Sequence edits in a minibinder designed against the glycine cleavage system H protein of Phenylobacterium zucineum

Target H protein: MRFTKDHEWVALDGDVATIGITAHAAEQLGDVVFVEVPEVGRQVKAGDAFAVVESVKAASDVYAPVTGEVVEANEALSGAPETVNAEPEAGGWFAKVRVADPAELDGLMDKAAYDAFVANS

Starting minibinder, 68 residues: SNLSPEERKREYRKAVKLAVIFLVEQGASDPTVVETMRRFIEATAASYDVSAEEVIGAAKNVLAVVRQ

This is the structural model for those sequences.
């Protein structure tokens, strides 16, 4: 699992990356009331805002950590946004992207680096 | 409206949150508040091109959070 400075996680299985927000991000947002997931078939570039997560107190864009095509979106989050708080790094995933450029993952943090990044923030 | 689709979605989410917070502050048993909420649901559904059932669902999600 890889992590971004914007608190996204990426889990790669073959050439398909599953993407969500970290437990830290979900905690900082508080109880989530809205989620907007990207449309399947959308082409994204690393750094594009491609989803939205919103609590009563805050809203955040979710940025694509990799370049590729959205091949699956977790549509269940629209009706059950609290899943992001309950299982942020499991059932609370936002989208799956078929990775066009696997080298982009080399620039992301591993868990130890991400935990250190969060501790020093 | 001149808002982009994303701006319209943001305004929709804001409108639902503010309306539910107002309802909680006023108390749901007040007949004026109940009628105001009915009108809000109808106007919001029309304004943002969403079903009334979608607006009700979103309002219930916000209410569940605010009451806890």
């Amino acid at each position: 699992m890889r992590f971004t400075k914007d608190h996204e996680w990426v889990a790669l299985d073959g050439d398909v990356a599953t993407i969500g927000i970290t437990a830290h991000a979900a905690e900082q947002l508080g109880d989530v009331v809205f989620v907007e997931v990207p449309e399947v078939g959308r082409q994204v570039k690393a750094g594009d805002a491609f989803a939205v997560v919103e609590s009563v107190k805050a809203a955040s864009d979710v940025y694509a950590p990799v370049t590729g095509e959205v091949v699956e979106a977790n549509e269940a989050l629209s009706g059950a946004p609290e899943t992001v708080n309950a299982e942020p790094e499991a059932g609370g995933w936002f989208a799956k992207v078929r990775v066009a450029d696997p080298a982009e993952l080399d620039g992301l943090m591993d868990k130890a680096a991400y935990d250190a990044f969060v501790a020093n923030s | 409206s001149n808002l982009s689709p994303e701006e319209r979605k943001r305004e929709y989410r804001k409108a639902v949150k503010l309306a539910v917070i107002f309802l909680v502050e006023q108390g749901a048993s007040d007949p004026t508040v109940v009628e105001t909420m009915r009108r809000f649901i109808e106007a919001t559904a029309a304004s943002y091109d969403v079903s009334a059932e979608e607006v009700i669902g979103a309002a219930k999600n916000v209410l569940a959070v605010v009451r806890q």

The site lies mainly on the target's strands, at V33 to E36, V52, E54, S55 and A58 to D61, with additions from loop residues D31 and V56 and helical residues S78 and P81. It combines nonpolar side chains, such as V33, F34 and V56, with the acidic D31, E36, E54 and D61. All structures and outcomes described here are computed predictions rather than measurements, and real binding may differ.

The starting binder meets this surface with helices 1 and 3. On helix 1, K9 lies against target E36 and V16 against target F34. Binder R13 forms salt bridges with target E36 and E54, while binder K17 pairs with target E54 and hydrogen bonds to the backbone of S55 and V56. On helix 3, A58 touches target F34, N61 touches target P81, V62 rests on target V33, and V65 sits among target D31, V33 and V56. Each mutant is compared with the parent, meaning the best design up to that point, and edits always refer to binder residues.

1. R13A is strongly disfavored by the calculation. In the parent, this helix 1 arginine lies against target F34 and forms salt bridges with target E36 and E54. Alanine has neither the reach to cover the aromatic ring nor a charge to offer the acids, and the mutant cannot be placed on the target with confidence. Both losses probably contribute, although this edit does not separate them. The starting design remains the parent.

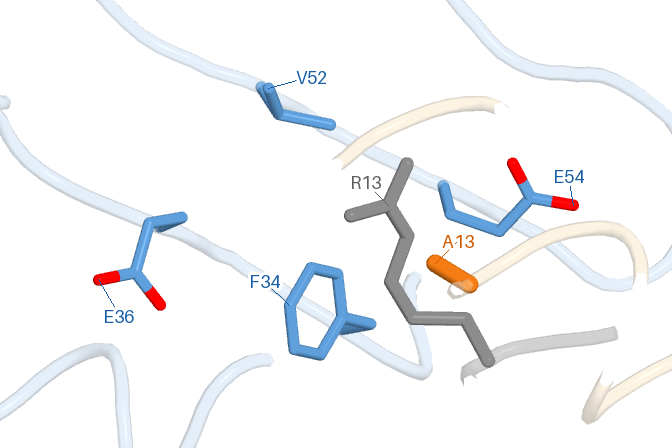
Binder edit R13A, with the old side chain in gray, the new one in orange, and target residues F34, E36, V52 and E54 in blue. In every panel, a dashed line is a polar contact in that particular model; the discussion ignores those that don't recur across predictions.

2. The double mutant K17R/N61R is also heavily disfavored. Binder K17 on helix 1 contacts target F34, E54 and V56 and donates hydrogen bonds to the target backbone, while binder N61 on helix 3 touches target P81. The first edit keeps a positive charge but broadens the end of the side chain, and the second adds both length and charge. No reliable complex is predicted, and this mutant alone cannot show which edit is responsible. Neither is kept.

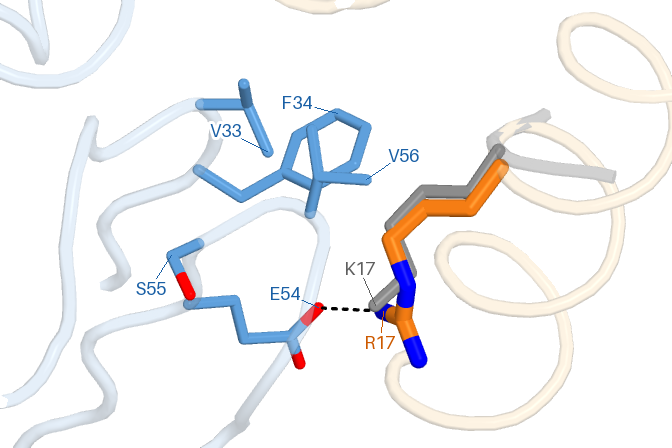
Binder edit K17R beside target V33, F34, E54, S55 and V56.

3. A58P is favored by a large margin, and the mutant becomes the parent. Like alanine, proline at this helix 3 position touches target F34, but the surrounding contacts change. Binder R10 gains a salt bridge with target D61, and binder N61 now lies against target V33 and hydrogen bonds to its backbone. Meanwhile, target E36 loses its contact with binder K9 and its salt bridge with binder R13, and binder V16 leaves target F34. Proline is usually costly within a helix because it lacks a backbone amide hydrogen. Here its extra nonpolar surface, or a shift in how the helices sit on the target, may outweigh that cost.

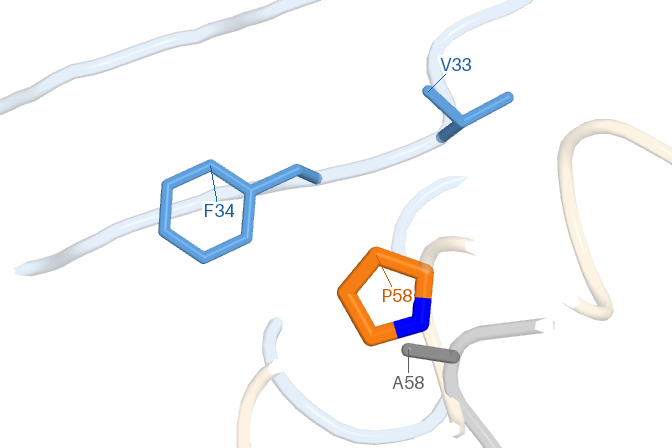
Binder edit A58P with target V33 and F34.

4. The calculation strongly disfavors V65D, and valine is retained. In the parent, V65 lies near the end of helix 3, against target D31 and V56. Aspartate is similar in size but would place a negative charge next to both an acid and a nonpolar side chain. Charge repulsion and the cost of removing water from a carboxylate are plausible reasons why the mutant has no dependable docking arrangement.

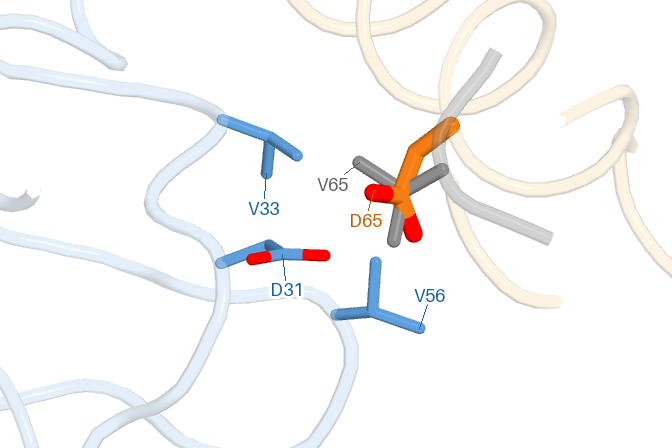
Binder edit V65D near target D31, V33 and V56.

5. K17H is sharply disfavored and is not carried forward. In the current parent, the lysine runs along target V56 and hydrogen bonds to the backbone of target S55 and V56. Histidine is shorter, less flexible and mostly uncharged at neutral pH, so it probably cannot reach the same backbone carbonyls. The position of the mutant on the target is too uncertain for any new contacts to be assigned.

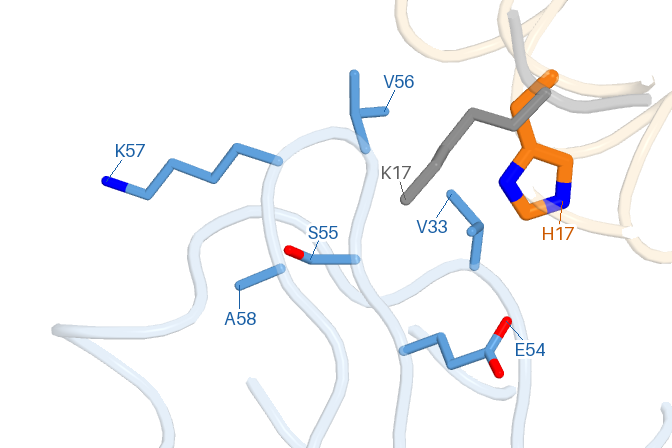
Binder edit K17H with target V33 and the stretch from E54 to A58.

6. R13M is disfavored by a wide margin, leaving the parent unchanged. The arginine now contacts target F34 and forms a salt bridge with target E54. Methionine is long and flexible enough that it could preserve some of the nonpolar contact, yet it too fails to give a confidently predicted complex. Taken with R13A, this suggests that a nonpolar side chain is insufficient here and that the charged end of arginine matters.

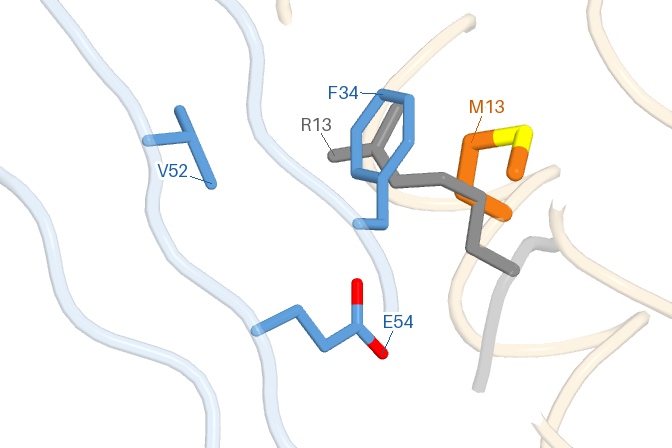
Binder edit R13M alongside target F34, V52 and E54.

7. P31A/E54R is favored, and both edits join A58P in the parent. Position 31 on binder helix 2 makes no persistent target contact as either proline or alanine. On helix 3, binder E54 also makes none, whereas the arginine that replaces it forms a salt bridge with target E36. Exchanging a negative charge for a positive one suits this acidic surface and may explain the gain. However, alanine could also affect helix 2, and neither edit is tested alone, so the credit belongs to the pair.

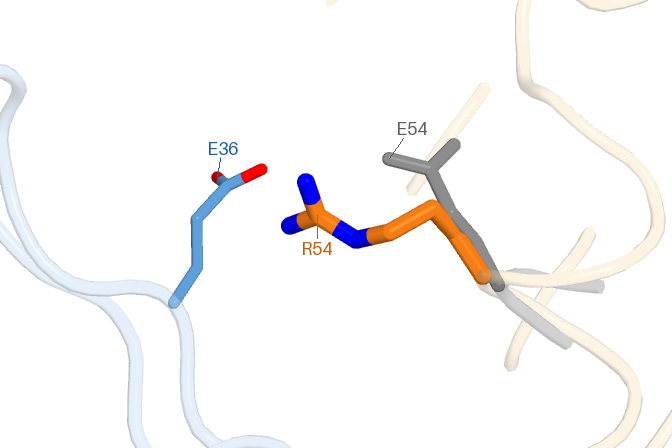
Binder edit E54R and target E36.

8. T36V is neither favored nor disfavored, and the parent keeps its threonine. The edit replaces a hydroxyl with a methyl group on helix 2 while preserving the branched shape of the side chain. Neither residue has a lasting contact with the target, which is consistent with the neutral result.

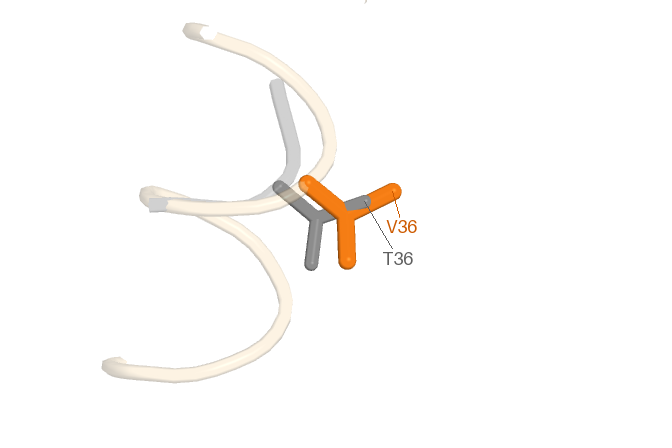
Binder edit T36V, with no target residue close enough to be drawn.

9. V62W is strongly disfavored by the calculation and is dropped. The parent's valine projects from helix 3 onto target V33, bringing small nonpolar side chains together. Tryptophan is also hydrophobic, but its rigid indole is far larger, and the model no longer finds a convincing placement for the binder. The likely explanation is that the space beside target V33 cannot accommodate the ring without disturbing the interface.

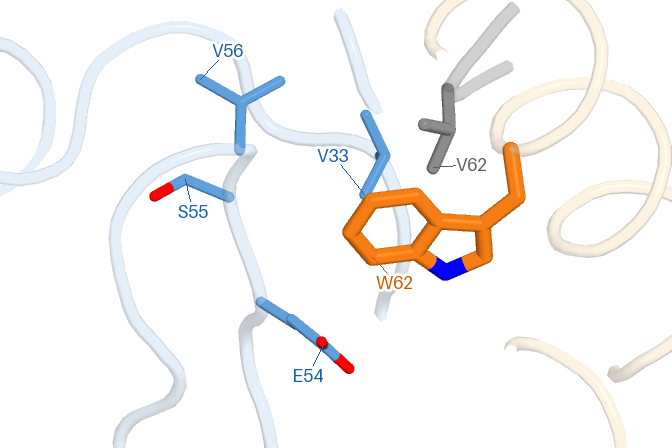
Binder edit V62W with target V33, E54, S55 and V56.

10. The calculation favors P58I, so isoleucine replaces proline in the parent. The contact with target F34 persists. In addition, binder K17 now lies against target E54, and binder R54 gains a hydrogen bond to the backbone of target V35. The progression from alanine through proline to isoleucine fits the idea that more nonpolar surface against the F34 ring is useful. Restoring an ordinary backbone amide to helix 3 may also help in this step, although it cannot explain the earlier preference for proline over alanine.

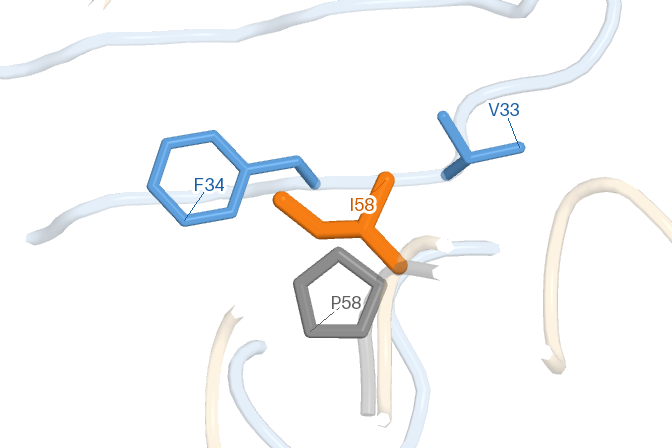
Binder edit P58I next to target V33 and F34.

11. T32I leaves the prediction essentially unchanged and is not adopted. This helix 2 position has no sustained contact with the target before or after the edit. The larger, more hydrophobic side chain therefore appears to have no partner across the interface.

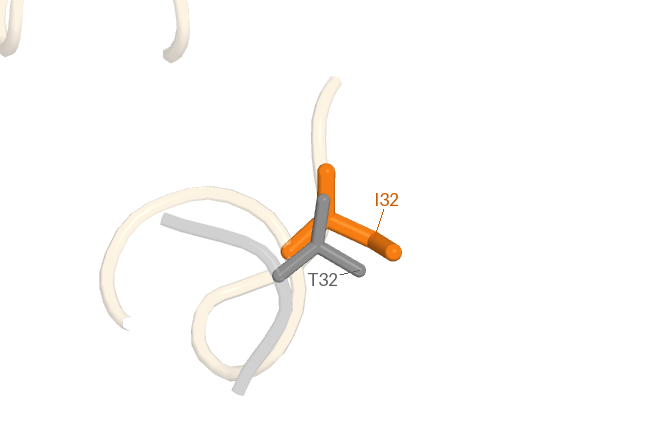
Binder edit T32I, shown without target residues because none lies nearby.

12. I21N/Q68Y is heavily disfavored, and both edits are discarded. In the parent, I21 on helix 1 only grazes target V56, and Q68 at the binder's C terminus makes marginal contact with target D31. Neither replacement engages the target consistently. Such small contact changes do not explain so large an effect. Asparagine is polar and a poor helix former, so it might weaken helix 1 or its packing within the binder, but an effect of the tyrosine cannot be excluded.

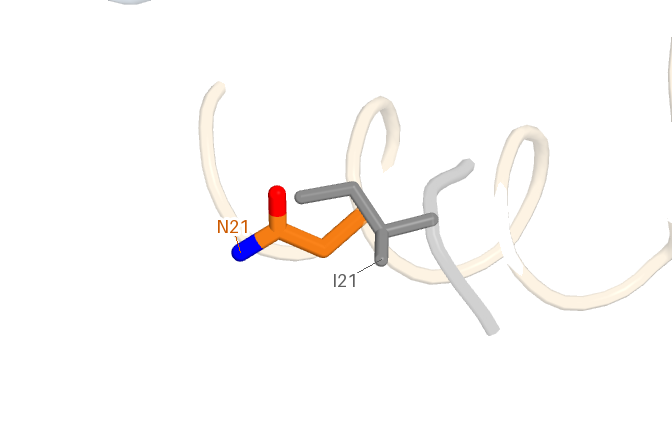
Binder edit I21N, with the old binder superimposed on the new pose and no target residue near enough to be drawn.

13. N61M is strongly disfavored, so asparagine stays. The parent's N61, on helix 3, both touches target V33 and hydrogen bonds to its backbone. Methionine keeps the V33 contact and also reaches target P81, but the hydrogen bond disappears. An exposed backbone group on a strand needs a polar partner, and the added nonpolar contact apparently does not compensate for losing one.

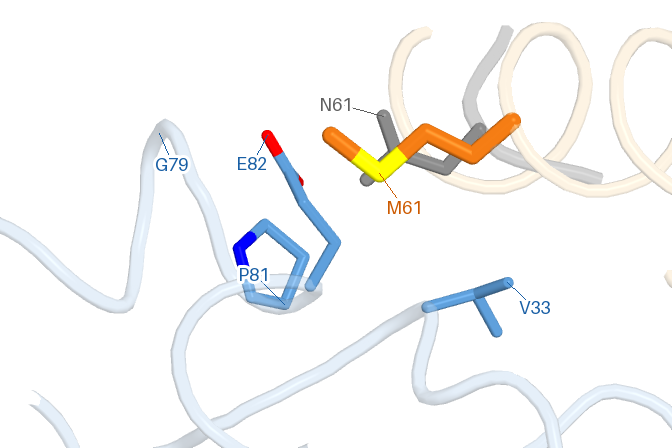
Binder edit N61M among target V33, G79, P81 and E82.

14. R54K is about neutral in the calculation, and the parent retains arginine. At this stage, binder R54 rests against target F34 and S78 and hydrogen bonds to the backbone of target V35. Lysine maintains none of these contacts, so they seem to contribute little. Both residues are positive, and a general attraction to the acidic site may matter more here than a particular geometry. The result also makes the V35 hydrogen bond an unlikely main cause of the gain with P58I.

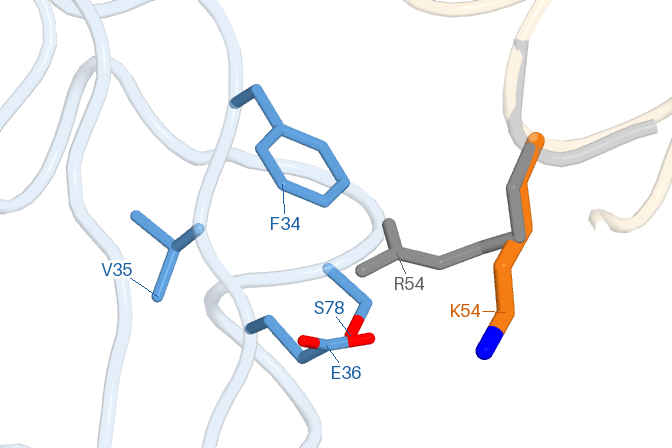
Binder edit R54K with target F34, V35, E36 and S78.

15. R10Q/R13K is disfavored by a large margin, and neither edit is kept. These arginines lie about a turn apart on helix 1. R10 forms salt bridges with target E54 and D61 and touches target A59, while R13 pairs with target E54 and lies on target F34. Glutamine removes the charge at position 10, and lysine keeps the charge at position 13 but lacks the flat guanidinium group. The mutant yields no trustworthy binding geometry, possibly because the network around target E54 is weakened, although the two effects cannot be separated.

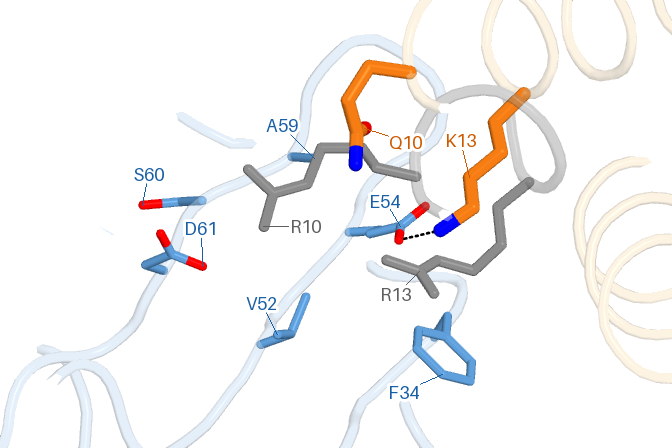
Binder edits R10Q/R13K facing target F34, V52, E54, A59, S60 and D61.

16. V62M is disfavored, though less severely than V62W, and valine remains. Methionine preserves the contact with target V33 and extends to target V56, while binder K17 loses its packing against target E54 and V56. The longer side chain may gain its new contact at the lysine's expense. Both replacements tried at position 62 are consistent with a space best filled by a compact residue.

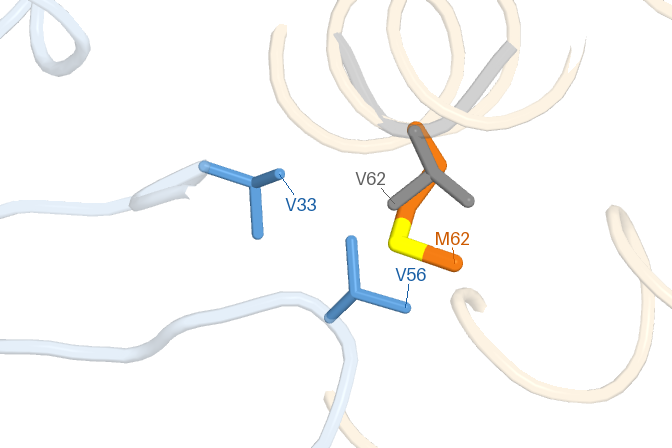
Binder edit V62M beside target V33 and V56.

17. The calculation strongly disfavors R10F/K17R, and the parent is unchanged. Phenylalanine at position 10 touches target E54 and A59 but cannot form the arginine's salt bridges with target E54 and D61. Arginine at position 17 retains the salt bridge with target E54 and the hydrogen bond to the S55 backbone, although it loses the lysine's packing on E54 and V56. Placing a nonpolar ring against a carboxylate looks like the more costly change, but this pair alone does not establish that.

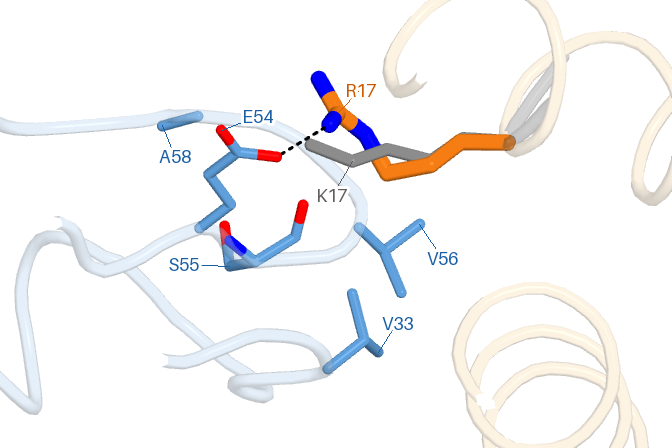
Binder edit K17R with target V33, E54, S55, V56 and A58.

18. K17R/T32I comes out level with the parent and is not carried forward. Binder R17 forms a salt bridge with target E54, hydrogen bonds to the backbone of target S55 and V56, and lies against V56, while binder I32 again has no lasting target contact. Since T32I alone is neutral, arginine appears to be an adequate substitute for lysine at position 17. This points to R10F as the main liability in mutant 17. It also casts suspicion on N61R in mutant 2, more tentatively because that mutant has a different parent.

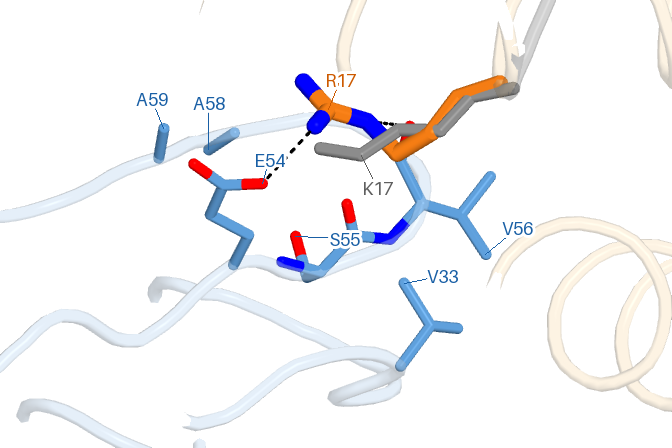
Binder edit K17R near target V33, E54, S55, V56, A58 and A59.

The best design overall is mutant 10, which carries P31A/E54R/A58I relative to the starting sequence. It is strongly favored over the start, and its interface is predicted with confidence.

Final minibinder: SNLSPEERKREYRKAVKLAVIFLVEQGASDATVVETMRRFIEATAASYDVSAERVIGIAKNVLAVVRQ

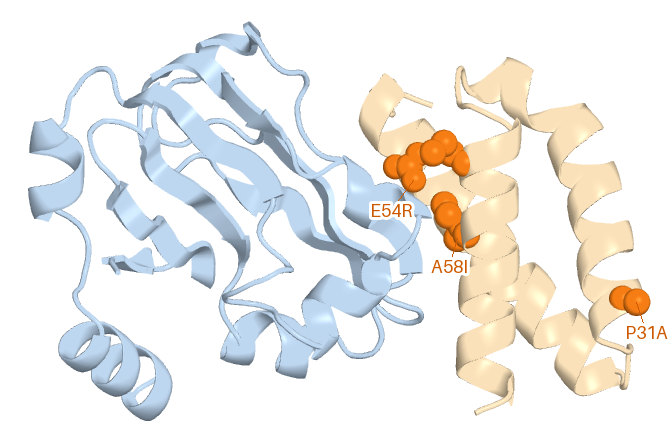
The whole final complex, with the target in pale blue, the binder in pale orange, and side chains that differ from the start as orange spheres.

Against this target, the predictions favor a binder that presents long, positively charged side chains along helix 1. R10 pairs with target E54 and D61, and R13 pairs with target E54 while covering F34. Position 17 needs the reach to meet target E54 and the backbone around S55, which either lysine or arginine can supply. On helix 3, the preference is for closely fitted nonpolar residues, with isoleucine at 58 against target F34, a compact valine at 62 against target V33, and valine at 65 against target V56. Among them, binder N61 provides a polar partner for the backbone of target V33. Arginine and lysine serve about equally at binder position 54, although the benefit of a positive charge there is seen only together with P31A.

The predictions argue against short or uncharged replacements for the basic residues on helix 1, larger side chains at 62, an acid at 65 beside target D31, and trading the hydrogen bond at 61 for more nonpolar contact. They also disfavor I21N/Q68Y for reasons the contacts leave unclear, and they show no gain from more hydrophobic residues at binder positions 32 and 36, away from the interface.